Interviewer: The target is a STAS/SEC14 domain-containing protein from Anaerolineae, possibly just one domain of it: MAVESKWLIGNAVILQRVEGGMDVDTLRFTAKTIIDMVEQSKRPLVHHLLDLRQCQTMPLNVRVMSKNLFEPLRHPHFGWSVIIADHDKVTMSVLSMALQINKIRFRLVSKPEEAVAFLQKQDAALPLMNINDVITFCQPAIANR

The starting design is a 63-residue minibinder: SAARQALLQAIESFKKETGFDEYGFDPEKDPENYKLAKKLAKLLNKVAEKNGVDIDIDVDDDD

Predicted starting complex, target first:
């Protein structure tokens, strides 16, 4: 299991990448990391860019995802969750249902470029993001050797 | 699997009939879309039950 996290733009956008299997402990860790970072930020909204393309398995259980990941993210200062994912249709629909039932602002995209474009369109106050930083962060660990 | 195909067909039918947007949620543009997500979840539970779900899907991850 690997969850990598960093700030993309100072205190405005959280980058996360998940590799391997996403179990309950991984869901909880992901949520705690996000909320700790959101609470450390002084911005009205802190956005989230999550790359799941290297996440091979996810729990296809709306209740489990809601309890351990999405309910904690219903934080008043949590902005948009932009998720880069290319899983099968049933998996993507379950993920979408869980996000929507929890009223999380989100957008599913298939490429890092789309995620950056979406965030800049949604929050005009964001500084210009360096797409190369996002692409490099989102590369698989093997490809970065 | 037959169960996975039935789930997929139900999803596609639901999207066509209701206009459900599975790619995002924006409360300023479509504040009610989450209600469609709840309806879809109930529909998929019925489809899974009706097809005697042979769980190759980790819908109820018990591990």
């Amino acid at each position: 299991m690997a969850v990598e996290s960093k700030w993309l733009i100072g205190n405005a956008v959280i980058l996360q990448r998940v590799e391997g299997g996403m179990d309950v402990d991984t869901l909880r860790f992901t949520a705690k990391t996000i909320i700790d970072m959101v609470e450390q930020s002084k911005r009205p909204l802190v956005h989230h860019l999550l790359d799941l393309r290297q996440c091979q398995t996810m729990p296809l259980n709306v209740r489990v995802m809601s309890k351990n990941l999405f309910e904690p993210l219903r934080h008043p200062h949590f902005g948009w969750s932009v998720i880069i994912a290319d899983h099968d249709k049933v998996t993507m629909s379950v993920l979408s249902m869980a996000l929507q039932i929890n009223k999380i602002r989100f957008r599913l995209v298939s490429k890092p470029e789309e995620a950056v474009a979406f965030l800049q369109k949604q929050d005009a106050a964001l500084p210009l993001m360096n797409i190369n930083d996002v692409i490099t962060f989102c590369q698989p660990a093997i490809a970065n050797r | 699997s037959a169960a996975r195909q039935a789930l997929l067909q139900a999803i596609e039918s639901f999207k066509k009939e209701t206009g459900f947007d599975e790619y995002g949620f924006d409360p300023e543009k479509d504040p009610e879309n989450y209600k469609l997500a709840k309806k879809l979840a109930k529909l998929l539970n019925k489809v899974a039950e009706k097809n005697g779900v042979d769980i190759d899907i980790d819908v109820d991850d018990d591990d």

Where does it sit?

Designer: Mainly along a target helix running from Lys89 to Ile101. The binder's first helix meets the Val90 end, and its second covers Met97, Gln100 and Ile101. The loop between them pairs with a target strand at Phe106 and Leu108, while the binder's tail reaches target Leu60. Every structure and outcome here is computed, not measured in an assay.

Interviewer: Substitutions are always in the binder, and each mutant is compared with the current lead, initially the starting design. Up, down or flat: how does Arg4Asp with Glu22Tyr affect predicted binding?

Designer: Flat, so neither is kept. Arg4 in the first helix loses its salt bridge to target Asp88, and Glu22 in the loop loses its own to Lys89, plus a hydrogen bond to Ser93. New tail contacts with target Leu60, Asn61 and Arg63 may compensate.

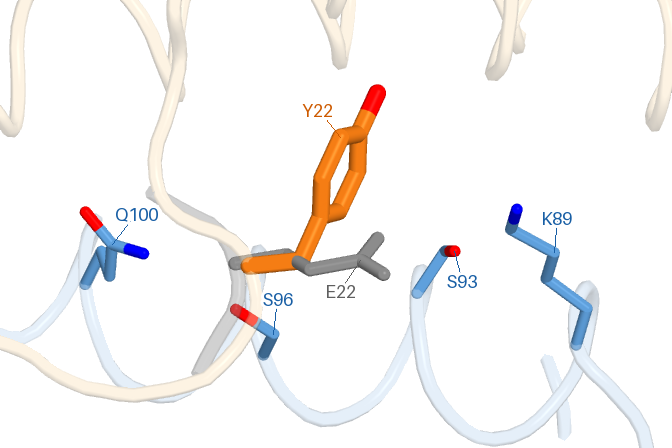
Glu22Tyr, with the old side chain gray, the new one orange, and target Lys89, Ser93, Ser96 and Gln100 blue. Throughout, dashed lines are the polar contacts of just the one model drawn; the discussion ignores those that don't recur across predictions.

Interviewer: Would the binder be expected to bind better or worse after Tyr34Arg?

Designer: Better, and this becomes the current lead. Tyr34, in the second helix, rests against target Gln100 and Lys103. Arginine keeps those contacts, adds Ile101, and hydrogen bonds to the backbone of Gln100 and Ile101. Carbonyls at a helix end suit a positive hydrogen bond donor, which probably outweighs repulsion from Lys103.

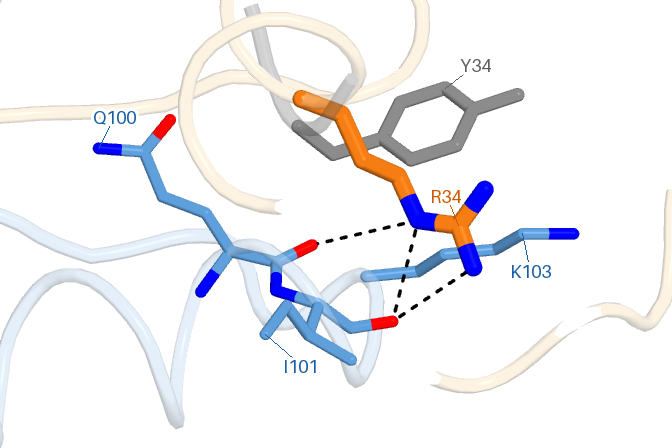
Tyr34Arg beside target Gln100, Ile101 and Lys103.

Interviewer: How would Leu40His with Ile55Glu change modelled engagement with the target?

Designer: It weakens it greatly. His40 in the second helix still meets target Met97, but offers a polar ring to a greasy side chain. In the tail, Glu55 nearly loses the contact isoleucine makes with target Leu60. Either loss of hydrophobic character could be responsible.

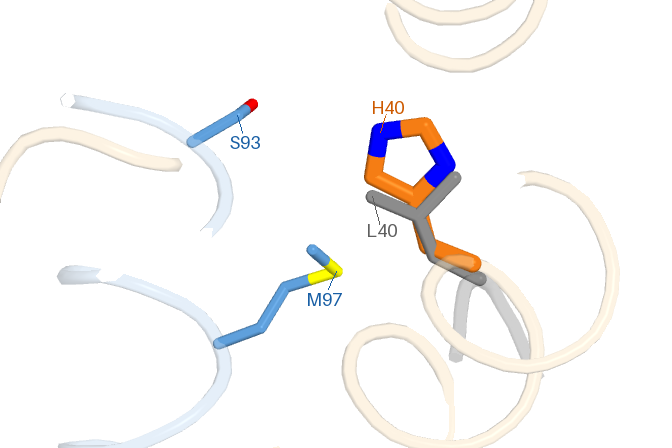
Leu40His with target Ser93 and Met97.

Interviewer: Is predicted binding preserved with Ile55Asp and Asp60Glu?

Designer: Yes, essentially, and the current lead stays. Asp55 only grazes target Leu60, but Glu60, further along the tail, gains a salt bridge to Arg63. The effects may cancel, or position 55 may tolerate an acid, which would point to His40 as the previous mutant's problem.

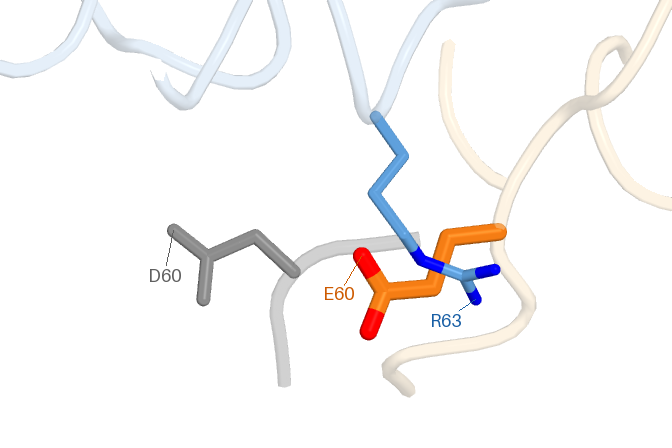
Asp60Glu near target Arg63, with the old binder laid onto the new pose.

Interviewer: What do Asn33Tyr and Leu40Gln do to the computed strength of the complex?

Designer: They weaken it sharply. In the current lead, Asn33 hydrogen bonds to target Gln100 and Leu40 lies against Met97. The mutant cannot be placed reliably on the target, so there are no new contacts to explain the result.

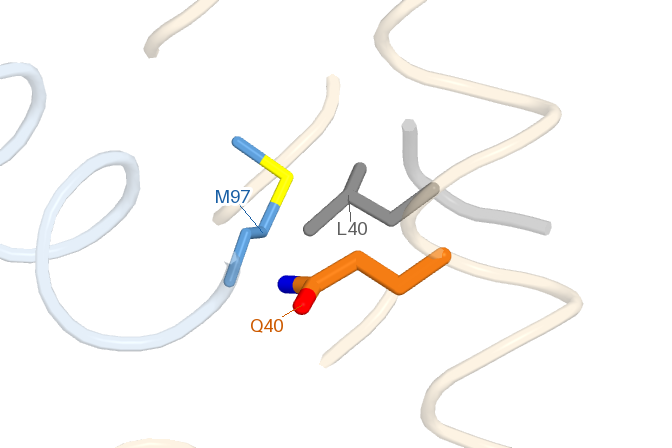
Leu40Gln with target Met97.

Interviewer: Tyr23Phe with Phe25Trp: keep or toss?

Designer: Either, as predicted binding is unaffected, and the current lead stands. These loop residues pair with target Leu108 and Phe106 through backbone hydrogen bonds, which survive both swaps. That may be why the exact ring matters little, even though tryptophan also reaches target Ile104.

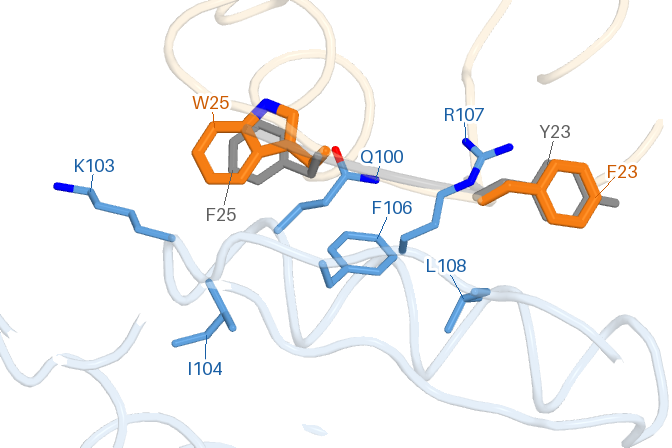
Phe25Trp and Tyr23Phe among target Gln100, Lys103, Ile104, Phe106 and Leu108.

Interviewer: Up, down or flat for Ile11Gln with Pro27Val?

Designer: Far down, in the prediction. Ile11 in the first helix sits against target Val90 and Ser93, and glutamine trades that packing for a hydrogen bond to Ser93. In the loop, Val27 keeps proline's contact with target Lys103 but loses Arg105. Lost hydrophobic contact and a looser loop are both plausible causes.

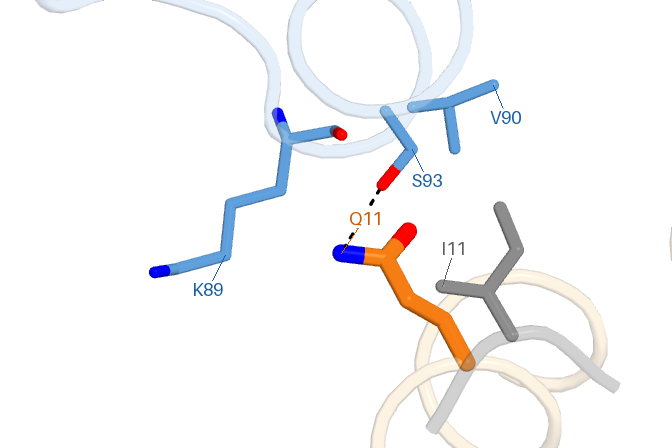
Ile11Gln beside target Lys89, Val90 and Ser93.

Interviewer: Would it bind better or worse after Ile11His alone?

Designer: Worse, the prediction says. Histidine touches target Ser93 and hydrogen bonds to it, but gives up Val90, and binder Glu22 loses its own bond to Ser93. Both polar replacements abandon Val90, suggesting that a hydrogen bond is poor payment for that nonpolar contact.

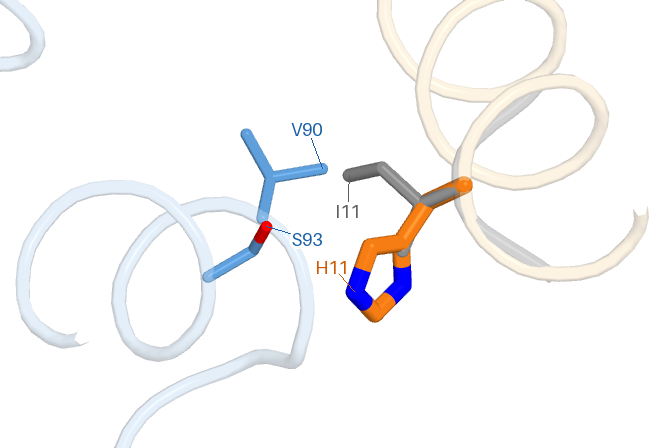
Ile11His with target Val90 and Ser93.

Interviewer: How would Ala37Leu change engagement?

Designer: It greatly weakens modelled engagement. Ala37 in the second helix tucks against target Gln100. Leucine also reaches Met97 and Ile101, but binder Arg34 then stops lying against Gln100 and Ile101. The larger side chain seems to crowd out a useful neighbour.

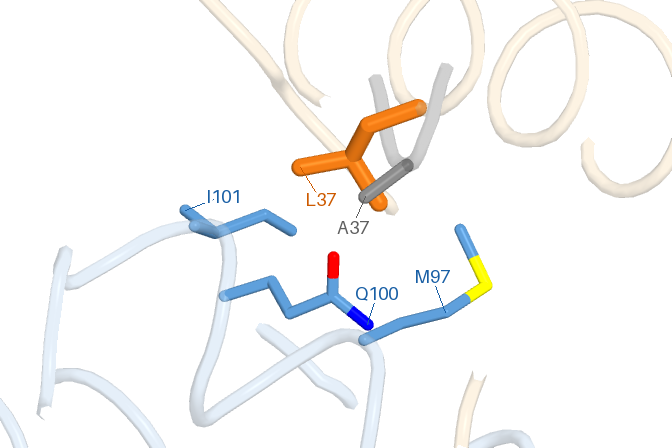
Ala37Leu against target Met97, Gln100 and Ile101.

Interviewer: Is binding preserved in the Ile55Val mutant?

Designer: Yes, it is predicted to be much the same, so Ile55 stays. Valine is one carbon smaller but still touches target Leu60, which apparently serves as well.

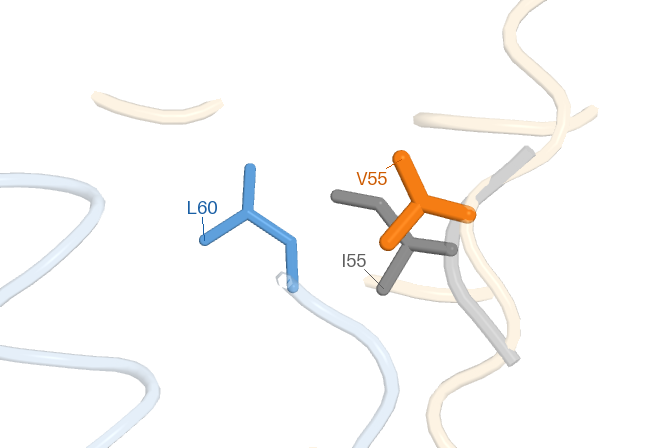
Ile55Val next to target Leu60.

Interviewer: What does Asp26Asn do to the expected strength of the complex?

Designer: Nothing notable, and it is not carried forward. Acid and amide both lean on target Trp80 from the binder's loop, so the charge seems unimportant there.

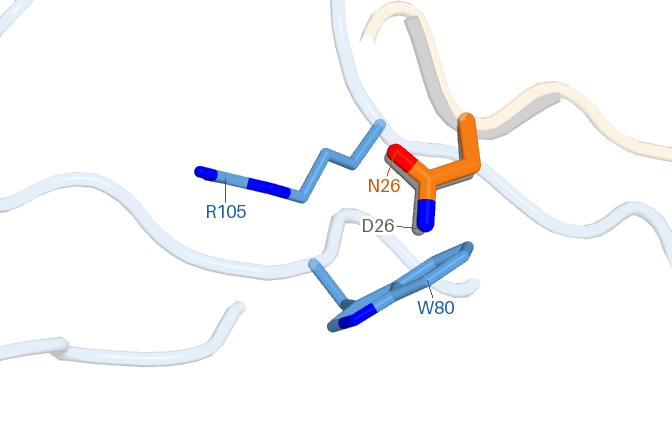
Asp26Asn with target Trp80 and Arg105.

Interviewer: Arg34Asn with Ala37Ser: keep or toss?

Designer: Toss; predicted binding is far worse. Asn34 still hydrogen bonds to the target backbone at Gln100 and Ile101, but lacks arginine's packing against them. Ser37 swaps alanine's nonpolar contact with Gln100 for a hydrogen bond. Hydrogen bonds alone appear insufficient here, though the two substitutions' effects cannot be separated.

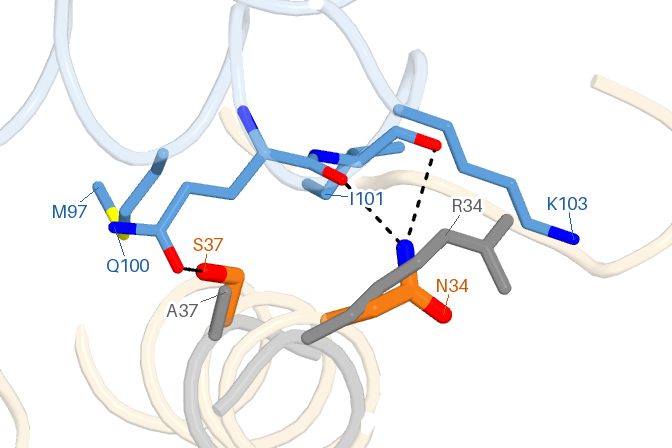
Arg34Asn and Ala37Ser beside target Met97, Gln100, Ile101 and Lys103.

Interviewer: Up, down or flat for Ala41Gly with Ile55Leu?

Designer: Predicted binding goes up, and both enter the current lead. Position 41 in the second helix hardly reaches the target before or after. Leu55 keeps target Leu60, adds Val94 and forms a backbone hydrogen bond with Val62. Binder Asp54 also gains a hydrogen bond to target Asn61, and binder Asp63 a salt bridge to target Lys103. The tail seems better seated, though either substitution could contribute.

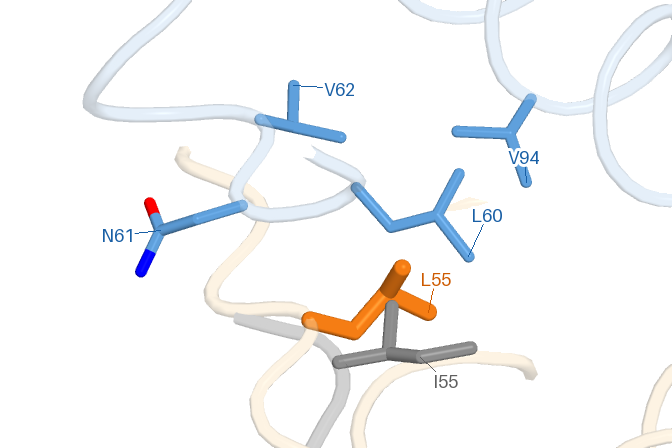
Ile55Leu among target Leu60, Asn61, Val62 and Val94.

Interviewer: Better or worse after Glu22Pro with Arg34Tyr?

Designer: Much worse, as modelled. Pro22 keeps the backbone hydrogen bond to target Ser96 but loses glutamate's bond to Ser93. Tyr34 touches target Ile101 and Lys103 without arginine's hydrogen bonds to the helix end. Undoing the earlier gain probably hurts, and proline may also strain the loop.

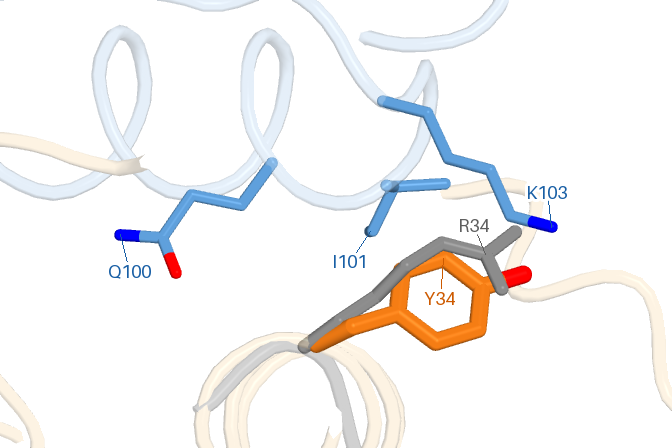
Arg34Tyr with target Gln100, Ile101 and Lys103.

Interviewer: How would Leu40Phe change engagement?

Designer: It weakens predicted engagement. Phenylalanine keeps target Met97 and adds Ser93, so the contacts alone do not explain the drop. Perhaps a rigid ring fits this spot less comfortably than leucine does.

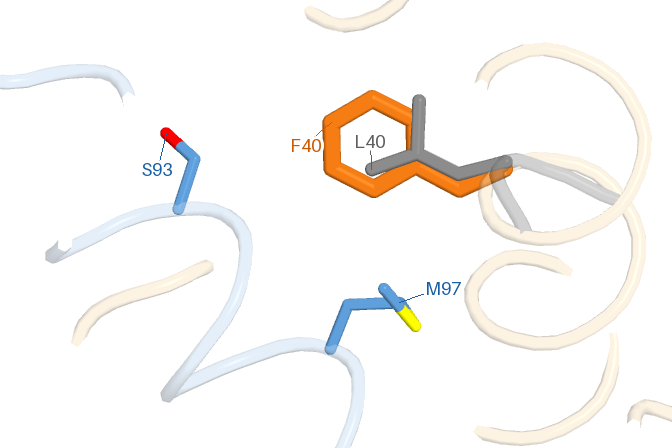
Leu40Phe against target Ser93 and Met97.

Interviewer: Is binding preserved with Arg4Lys?

Designer: Yes, computed binding is essentially unchanged, and Arg4 stays. Lysine makes the same salt bridge to target Asp88, so either positive side chain appears adequate.

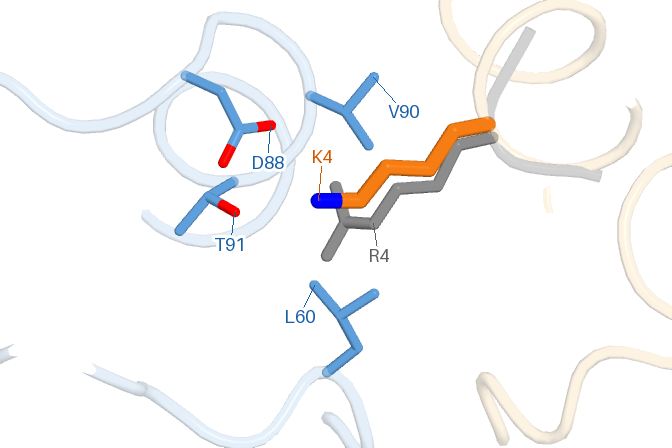
Arg4Lys near target Leu60, Asp88, Val90 and Thr91.

Interviewer: What do Asp21Asn and Asp56Asn do to the strength of the complex?

Designer: They strengthen it in the prediction, and this becomes the current lead. Position 21 in the loop keeps its backbone hydrogen bond to target Gln100. In the tail, Asn56 keeps the backbone pairing with target Arg63, replaces the salt bridge to it with a hydrogen bond, and adds contact with Asn61. Neutral amides may be easier to bury and may ease repulsion within these acidic stretches, but neither substitution is tested alone.

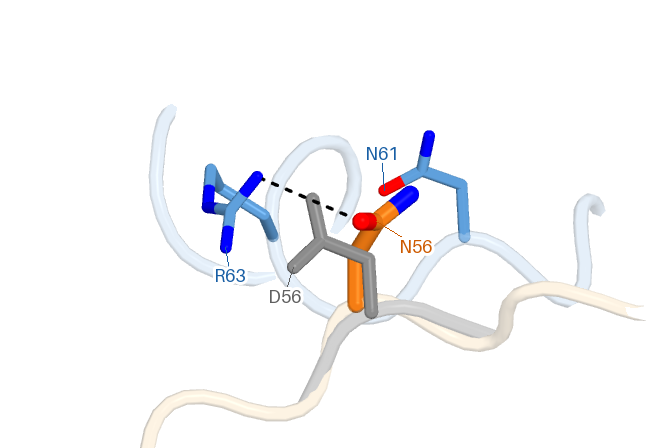
Asp56Asn beside target Asn61 and Arg63.

Interviewer: Arg34Met with Leu55Phe: keep or toss?

Designer: Toss; expected binding falls steeply. Methionine cannot donate arginine's hydrogen bonds and retains only target Lys103. Phe55 touches target Leu60 and Val94, but its backbone bond to Val62 disappears, as does the one from binder Asn56 to target Arg63. Two regions loosen together, and both may matter.

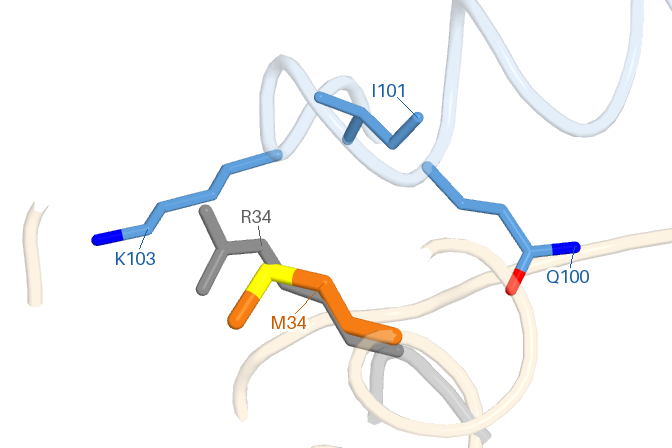
Arg34Met with target Gln100, Ile101 and Lys103.

Interviewer: Which design comes out best overall?

Designer: The one carrying Asp21Asn, Tyr34Arg, Ala41Gly, Ile55Leu and Asp56Asn. It is predicted to bind far better than the start, with a confidently modelled interface. Its sequence is: SAARQALLQAIESFKKETGFNEYGFDPEKDPENRKLAKKLGKLLNKVAEKNGVDLNIDVDDDD

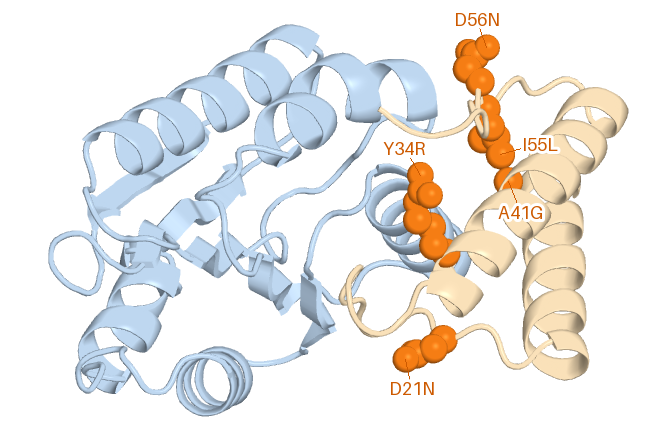
The whole final complex, with the target pale blue, the binder pale orange and side chains that differ from the start as orange spheres.

Interviewer: So what does this target want from a binder?

Designer: The predictions favor nonpolar side chains of the right size along the target helix: binder Ile11 against Val90 and Ser93, Leu40 against Met97, and a small Ala37 beside Met97 and Gln100. Where that helix ends, they favor arginine at binder position 34, which both lies against Gln100 and Ile101 and bonds to their backbone. It is the only gain traced to a single substitution.

On either side, they favor backbone pairing. The binder's loop meets target Phe106 and Leu108, and accepts different aromatic rings at 23 and 25. Its tail meets target Val62 and Arg63 through Leu55 and Asn56, whose benefits are seen only alongside Gly41 and Asn21, respectively. Charge at binder positions 4 and 26 seems to matter little.

The predictions argue against polar residues at 11 and probably 40, extra bulk at 37 or 40, replacing Arg34, and changes that unpair the tail. An added contact or hydrogen bond is not expected to help if it costs the close packing already there.